A nanobody against a DUF5659 domain-containing protein from Arcobacteraceae

The surface this nanobody covers is made of parts of two helices, a loop and the edge of a strand, where leucines lie among acidic and basic side chains. The target is a DUF5659 domain-containing protein from Arcobacteraceae, and the sequence may be just one domain of it. Structures and outcomes alike are computed rather than measured, with each effect judged by comparing predicted interfaces.

Target: MNNKTTHLINILTQLLDGKKLSSIDIRASNSNQYFCTIKNNGIELIEVIKPNLTNRGYHLERRLNLSDDNLKKAKQYLDKLKGIV

Starting nanobody: QVQLVESGGGLVQAGDSLRLACAASGITVSSNIMGWFRQAPGKEREYIARILRKDGFTYYADSVKGRYTISRDNAKNTAYLQMNSLKPEDTANYYCAAIKVSGDNSYGDYEEYWGQGTQVTVSS

A model of the two together, with the target as the first chain:
């Protein structure tokens, strides 16, 4: 399992848990690319601009769109990444 | 006002089964995403199971898959968690949760409701 797949599994697991995530929460270079990969697989994210705690700059906070179809797609993609079919 | 009240927790032995109930008021369990979470002392809260609104699709965390079943009884407005083959590591405070989604959810317009939890302790 490659490094990209491991990060995608970690991110999707947390999003399906109902967590809100940003690039600051992901300790990998170009972590925004993992969110883009998730969206390119047809999974909808709610993205909200939040100020940094330092009041210097902003970050995007992401969570899953909570429609039934989106949650199913996210779970199915996660299972595919894990090889569960 | 929305209330979720968990019940059915207790002290059991490894290998036992236990059924938790989450009685809801102020919302309809079939019209909301219902879920169960647990938290052991000193650990992060862990999701366990969800049941979706439209067709009752269910999914589970890997740690409990095959041993736990989430269900609902619309007439009683109650969600359930059937826990089989319990292990000491299942010891935790178990929480029922409901997600009420309004509109198209374009900006994350939803409300989360949580119960106060029910303790499950599994002895070896």
């Amino acid at each position: 399992m490659n490094n990209k797949t491991t990060h995608l599994i970690n991110i999707l697991t947390q999003l399906l848990d109902g967590k809100k995530l940003s690039s600051i929460d992901i300790r990998a270079s170009n972590s925004n690319q993992y969110f883009c990969t998730i969206k390119n697989n047809g999974i909808e994210l709610i993205e909200v601009i939040k100020p940094n705690l330092t009041n210097r700059g902003y970050h995007l906070e992401r969570r899953l769109n909570l429609s039934d179809d989106n949650l199913k797609k996210a779970k199915q993609y996660l299972d595919k990444l894990k090889g569960i079919v | 006002q929305v209330q979720l009240v968990e019940s059915g927790g207790g002290l059991v032995q490894a290998g036992d089964s236990l059924r938790l109930a989450c009685a809801a008021s102020g919302i309809t369990v079939s019209s909301n995403i219902m879920g169960w979470f647990r938290q052991a002392p000193g650990k992060e809260r862990e999701y366990i199971a969800r049941i979706l609104r439209k067709d009752g699709f269910t999914y589970y965390a890997d740690s409990v898959k095959g041993r736990y079943t989430i269900s609902r009884d619309n007439a009683k407005n109650t969600a359930y968690l059937q826990m089989n083959s319990l292990k000491p590591e299942d010891t935790a405070n178990y929480y029922c949760a409901a997600i009420k989604v309004s509109g198209d959810n374009s900006y994350g317009d939803y409300e989360e409701y949580w119960g106060q939890g029910t303790q499950v302790t599994v002895s070896s």

Numbering is sequential along each chain, with no antibody scheme. At the start, the binder's CDR2 lies against the target's Leu16, Asp17 and the stretch from Leu66 to Lys75, while CDR3 meets the target's Arg63 and Leu66. Every replacement is in the binder, and each mutant is compared with its parent, the best design so far.

The first mutant has lysine in place of Ile33 in CDR1, and is predicted to weaken binding greatly. The isoleucine only grazes the target's Leu66, Asp68 and Leu71, yet the mutant has no reliable pose. A charge may be hard to accommodate beside those leucines, even with an aspartate nearby.

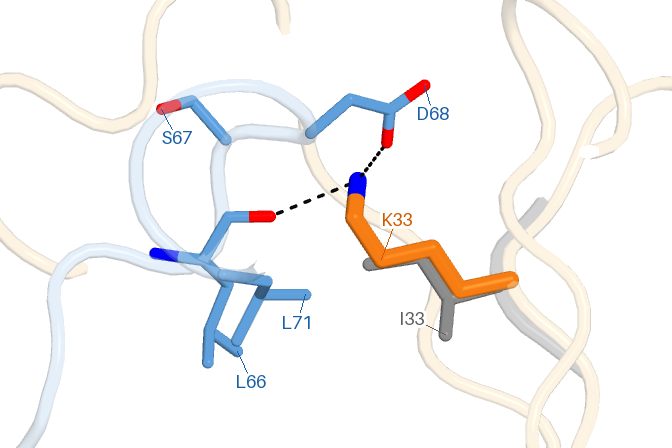
Lysine in place of Ile33 near target Leu66, Asp68 and Leu71, with the old side chain gray, the new one orange and target residues blue. Each close-up shows one of several predicted models, with close polar atoms joined by dashes; the text follows the consensus of the predictions, so the two can differ.

Threonine in place of Arg53, tryptophan in place of Phe57 and phenylalanine in place of Tyr59 are together predicted to weaken binding. In the parent, Arg53 forms a salt bridge with the target's Asp68, and the two rings rest on the target's Lys72, Leu16 and Lys75. Threonine cannot make that bridge, but the pose is uncertain and these CDR2 effects cannot be separated.

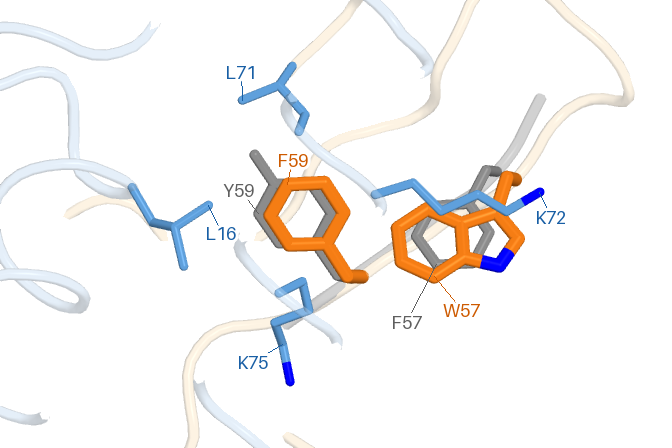
Tryptophan at 57 and phenylalanine at 59, with target Leu16, Lys72 and Lys75.

A large predicted loss of binding follows from aspartate in place of Lys54, leucine in place of Phe57 and glutamate in place of Tyr110. The parent's Lys54 bonds through its backbone to the target's Asp68, which a new aspartate might repel. The rings that lie on the target's Lys72, Arg63 and Leu66 also disappear, and no dependable pose remains.

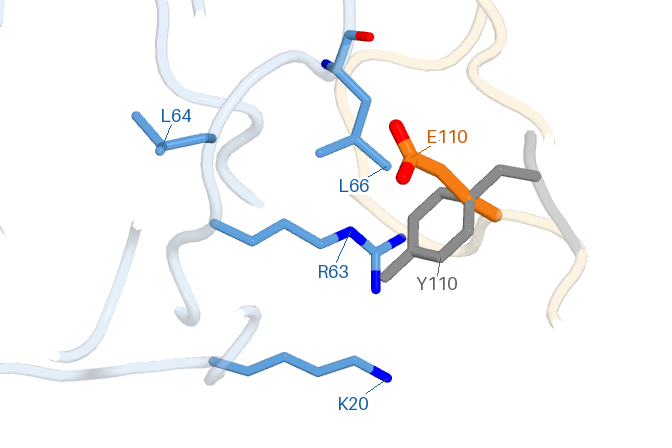
Glutamate at 110, overlaid on the parent's pose, with target Lys20, Arg63 and Leu66.

Proline in place of Tyr110, in CDR3, is predicted to strengthen binding. The tyrosine lies against the target's Arg63 and Leu66, whereas proline keeps only Leu66, and the binder's Ile99 leaves that leucine. In exchange, the binder's Ser106 gains a backbone hydrogen bond to the target's Arg63, and its Asp109 pairs with the target's Lys20. Proline restricts the backbone, so it may favor a loop shape that fits better. This mutant becomes the parent.

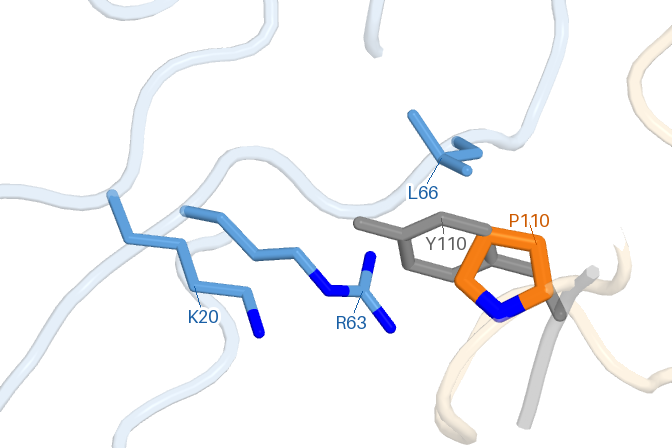
Proline in place of Tyr110, with target Lys20, Arg63 and Leu66.

The next mutant carries isoleucine in place of Leu52, histidine in place of Ser106 and tyrosine in place of Pro110, and is predicted to weaken binding sharply. It undoes the proline, alters the residue bonded to the target's Arg63, and moves the branch point of a side chain nestled against the target's Asp68 and Leu71. With no settled pose, the share of each is unknown.

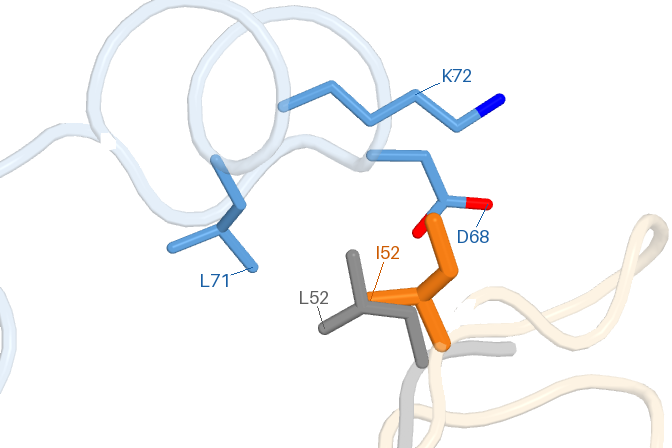
Isoleucine in place of Leu52, with target Asp68, Leu71 and Lys72.

Leucine in place of Arg50, in CDR2, is predicted to weaken binding severely. The arginine hydrogen-bonds to the backbone of the target's Leu16 and Asp17, at the end of a helix, where carbonyl oxygens typically lack partners. A leucine side chain can donate no hydrogen bond, which plausibly explains why the pose becomes unreliable.

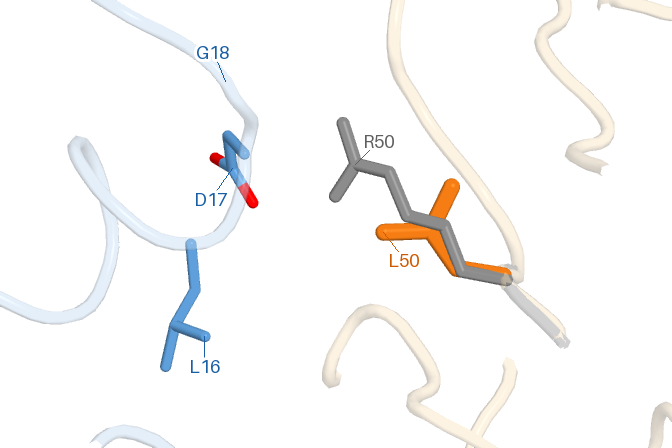
Leucine at 50, overlaid on the parent's pose, with target Leu16, Asp17 and Gly18.

With methionine in place of Arg50, leucine in place of Tyr59 and arginine in place of Gly108, predicted binding is much weaker. Methionine likewise offers no donor to the target's Leu16 and Asp17. The mutant also removes a ring from the target's Lys75 and adds positive charge where the binder's backbone meets the target's Arg63. Its pose is too uncertain to rank these possible causes.

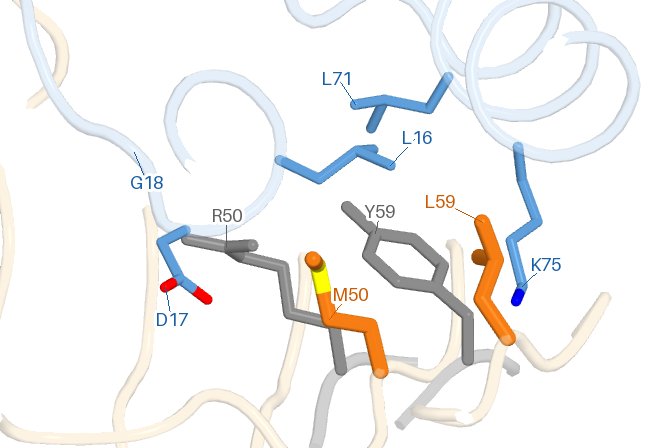
Methionine at 50 and leucine at 59, with target Leu16, Asp17, Leu71 and Lys75.

Valine in place of Phe57 is predicted to weaken binding by a wide margin. The parent's ring rests on the target's Lys72, whose long hydrocarbon stem suits a flat aromatic face. Valine is probably too short to cover it, and the mutant finds no clear pose.

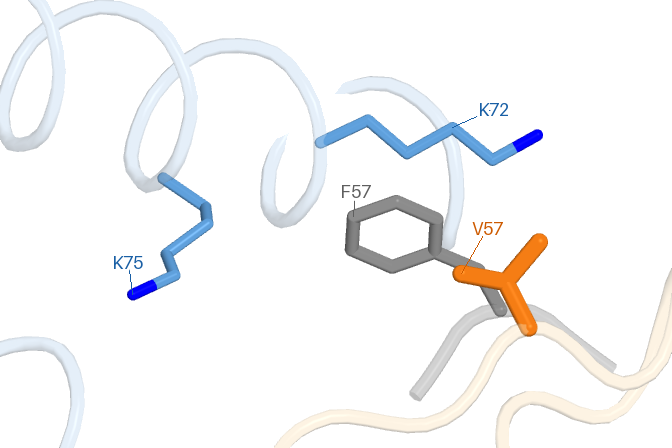
Valine in place of Phe57, with target Lys72 and Lys75.

Lysine in place of Arg50 is predicted to strengthen binding. It keeps the hydrogen bonds to the backbone of the target's Leu16 and Asp17, and the binder's Tyr59 now bonds to the Leu16 backbone too. In CDR3, the backbone bond to the target's Arg63 passes from Ser106 to Asn105. Lysine retains the charged donor that leucine and methionine lack, and its smaller tip may let its neighbors settle closer. The replacement is carried forward.

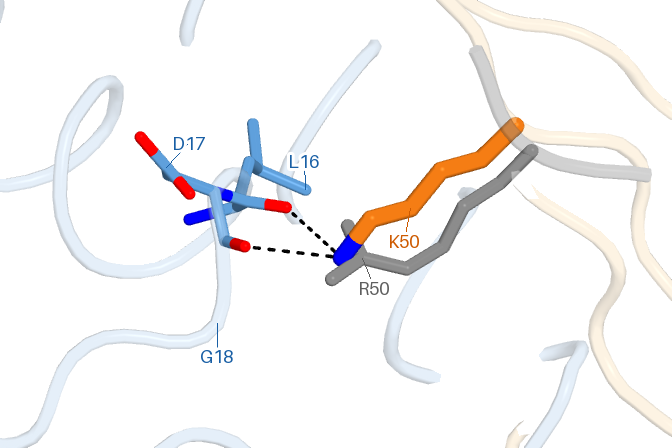
Lysine in place of Arg50, with target Leu16, Asp17 and Gly18.

A steep drop in predicted binding comes with tyrosine in place of Lys54, in CDR2. The parent's contact here is a backbone hydrogen bond to the target's Asp68, which tyrosine could in principle keep, so the contacts do not explain the unsettled pose. A positive charge may help near the target's Asp68 and Asp69.

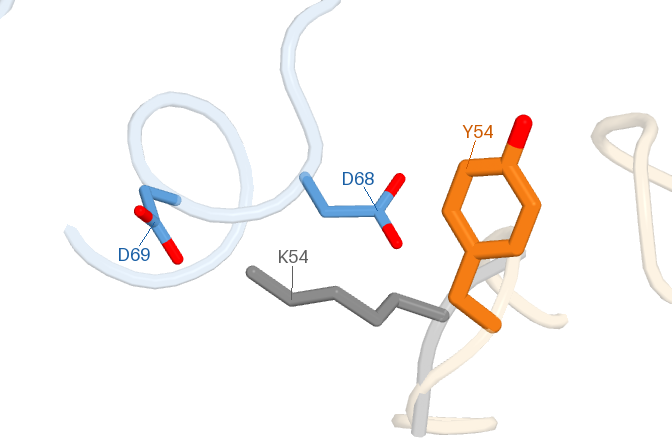
Tyrosine at 54, overlaid on the parent's pose, with target Asp68 and Asp69.

Tryptophan in place of Leu52, tyrosine in place of Phe57 and asparagine in place of Asp109 are jointly predicted to weaken binding greatly. Tryptophan may crowd the spot where leucine fits against the target's Asp68 and Leu71, and asparagine cannot keep the salt bridge to the target's Lys20. No trustworthy pose is available to check either idea.

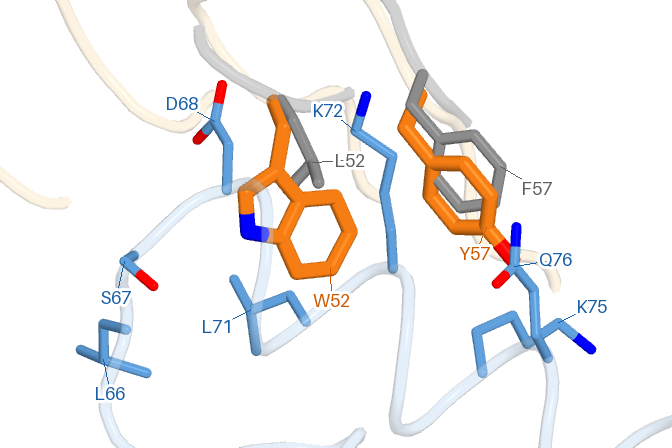
Tryptophan at 52 and tyrosine at 57, overlaid on the parent's pose, with target Asp68, Leu71, Lys72 and Lys75.

The mutant with alanine in place of Arg53, glycine in place of Asp55 and asparagine in place of Tyr59 is predicted to bind far more weakly. It removes the side chains that form salt bridges with the target's Asp68 and Lys72, along with the ring on the target's Leu16 and Lys75. The lost pose may reflect their combined absence.

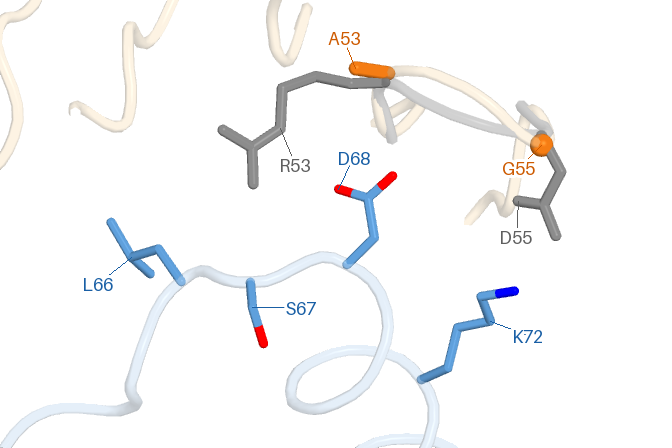
Alanine at 53 and glycine at 55, overlaid on the parent's pose, with target Leu66, Asp68 and Lys72.

Serine in place of Asn105, in CDR3, leaves predicted binding about the same. Position 105 loses its backbone bond to the target's Arg63, but the binder's Ser106 takes it over and Tyr107 settles against the target's Ile46. The loop seems to have alternative, similarly good arrangements. The parent stays.

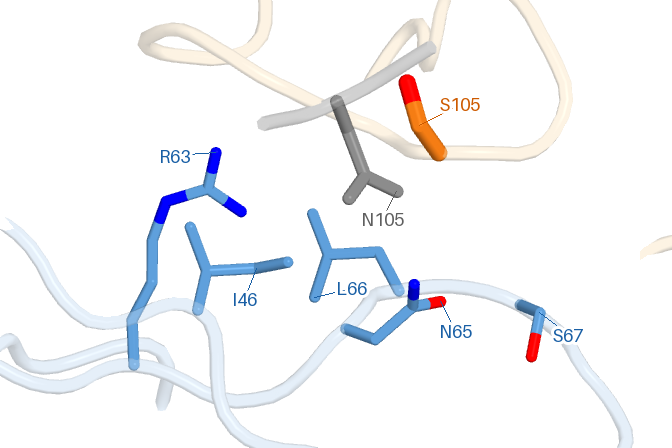
Serine in place of Asn105, with target Ile46, Arg63 and Asn65.

Tyrosine in place of Phe57, this time alone, makes essentially no difference to predicted binding, and the parent is kept. Either ring lies on the target's Lys72 and Lys75, and the hydroxyl adds no contact. This suggests that the earlier loss involving this tyrosine arose from the replacements at 52 or 109.

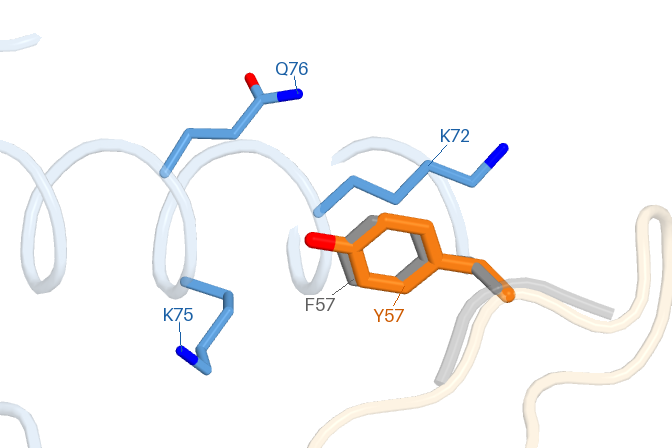
Tyrosine in place of Phe57, with target Lys72, Lys75 and Gln76.

Combining glycine in place of Ile33, tryptophan in place of Tyr107 and leucine in place of Pro110 is predicted to weaken binding heavily. In the parent, Ile33 brushes the target's Leu66 and Leu71, Pro110 sits on Leu66, and Tyr107 has no stable partner. Glycine and leucine could both loosen their loops, though the uncertain pose leaves the cause open.

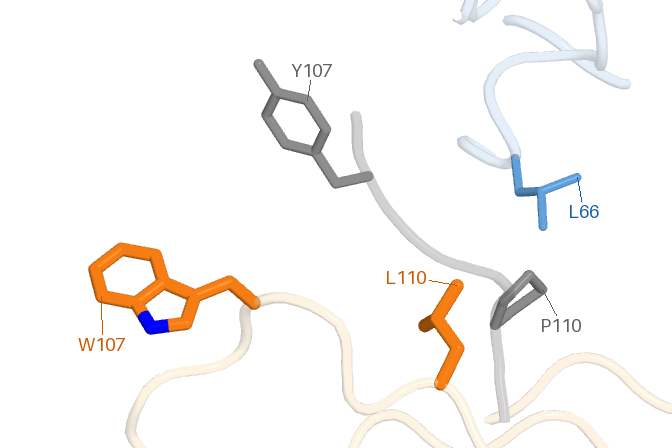
Tryptophan at 107 and leucine at 110, overlaid on the parent's pose, with target Leu66.

Predicted binding falls a long way with arginine in place of Leu52, isoleucine in place of Arg53 and threonine in place of Val101. Polar groups arrive where the parent has hydrocarbon against the target's Leu71 and Leu66, while the target's Asp68 loses its partner at 53. The pose is unresolved, and this mismatch is a plausible reason.

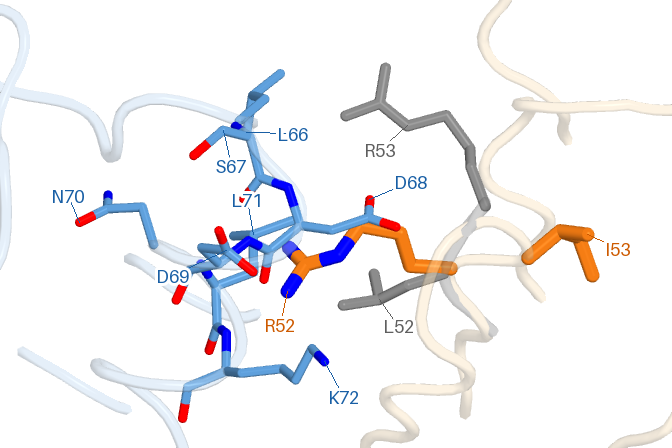
Arginine at 52 and isoleucine at 53, overlaid on the parent's pose, with target Leu66, Asp68 and Leu71.

Arginine in place of Asp55, in CDR2, is predicted to weaken binding drastically. The aspartate pairs with the target's Lys72, although it also sits close to the like charge of the target's Asp68. Reversing the charge leaves no firm pose, which suggests that pairing with the lysine outweighs that repulsion.

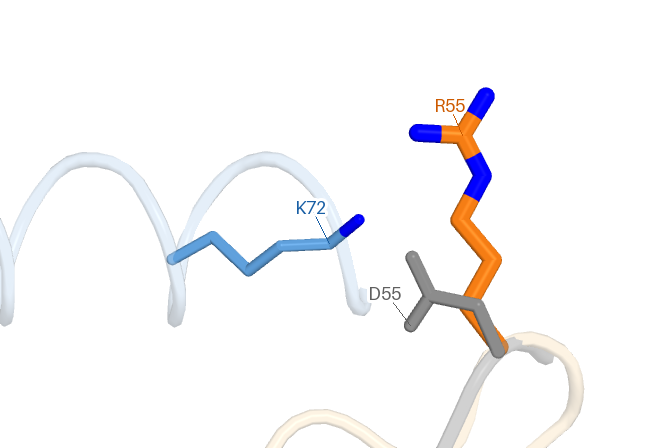
Arginine at 55, overlaid on the parent's pose, with target Lys72.

Methionine in place of Tyr59, arginine in place of Tyr107 and tyrosine in place of Glu112 are together predicted to strengthen binding. Methionine gives up the target's Leu16 but keeps Lys75 and reaches Leu71. Position 107, previously without a stable partner, now forms a salt bridge with the target's Glu44, lies against its Ile46 and bonds through the backbone to its Arg63. Tyr112 only skims the target's Gly18.

Nearby, the binder's Asn105 shifts from the target's Arg63 to Asn65, Ser106 meets the target's Ser67, and Asp109 trades the target's Lys20 for Arg63. The binder's Lys50 loses its bond to the target's Asp17. The broader CDR3 contact is a plausible source of the gain, but no replacement is tested alone. All three are kept.

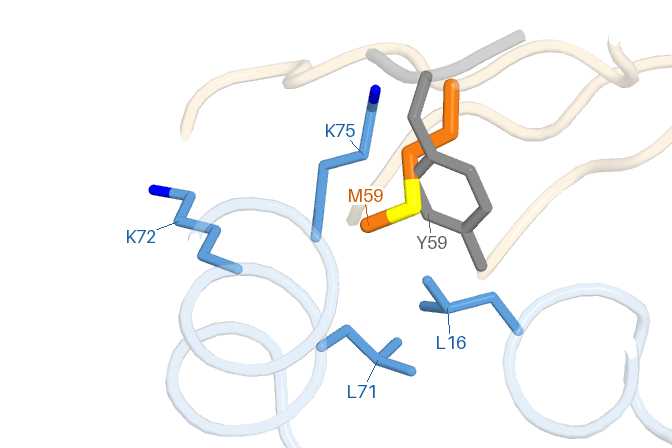
Methionine in place of Tyr59, with target Leu16, Leu71 and Lys75.

This mutant is the best design overall, with a confidently modelled interface and far stronger predicted binding than the start. It carries Lys50, Met59, Arg107, Pro110 and Tyr112.

Final nanobody: QVQLVESGGGLVQAGDSLRLACAASGITVSSNIMGWFRQAPGKEREYIAKILRKDGFTMYADSVKGRYTISRDNAKNTAYLQMNSLKPEDTANYYCAAIKVSGDNSRGDPEYYWGQGTQVTVSS

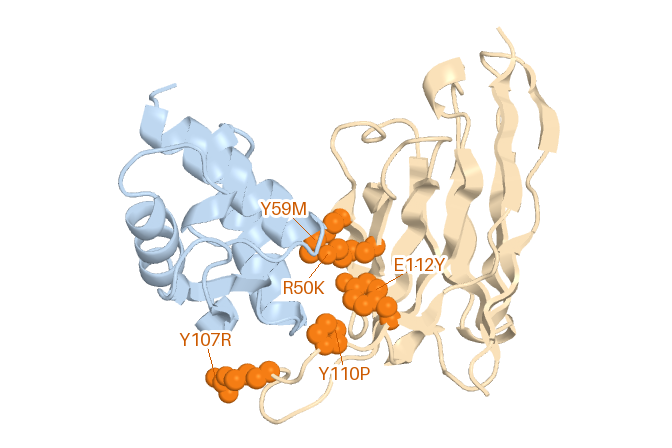
The final complex, with the target pale blue, the binder pale orange and side chains that differ from the start as orange spheres.

The predictions favor a binder whose CDR2 carries much of the interface. That means a charged donor at 50, preferably lysine, for the target's Leu16 backbone, lysine at 54, aspartate at 55 for the target's Lys72, and phenylalanine or tyrosine at 57 over that same lysine. Leu52 against the target's Leu71 and Arg53 paired with its Asp68 are worth keeping, though they are changed only in combinations. In CDR3, the predictions favor proline at 110 on the target's Leu66 and backbone bonds to its Arg63, and tolerate serine at 105. Arginine at 107, facing the target's Glu44, and methionine at 59 are supported as a set with Tyr112. They argue against lysine at 33, a nonpolar side chain at 50, tyrosine at 54, a positive charge at 55 and a small side chain such as valine at 57.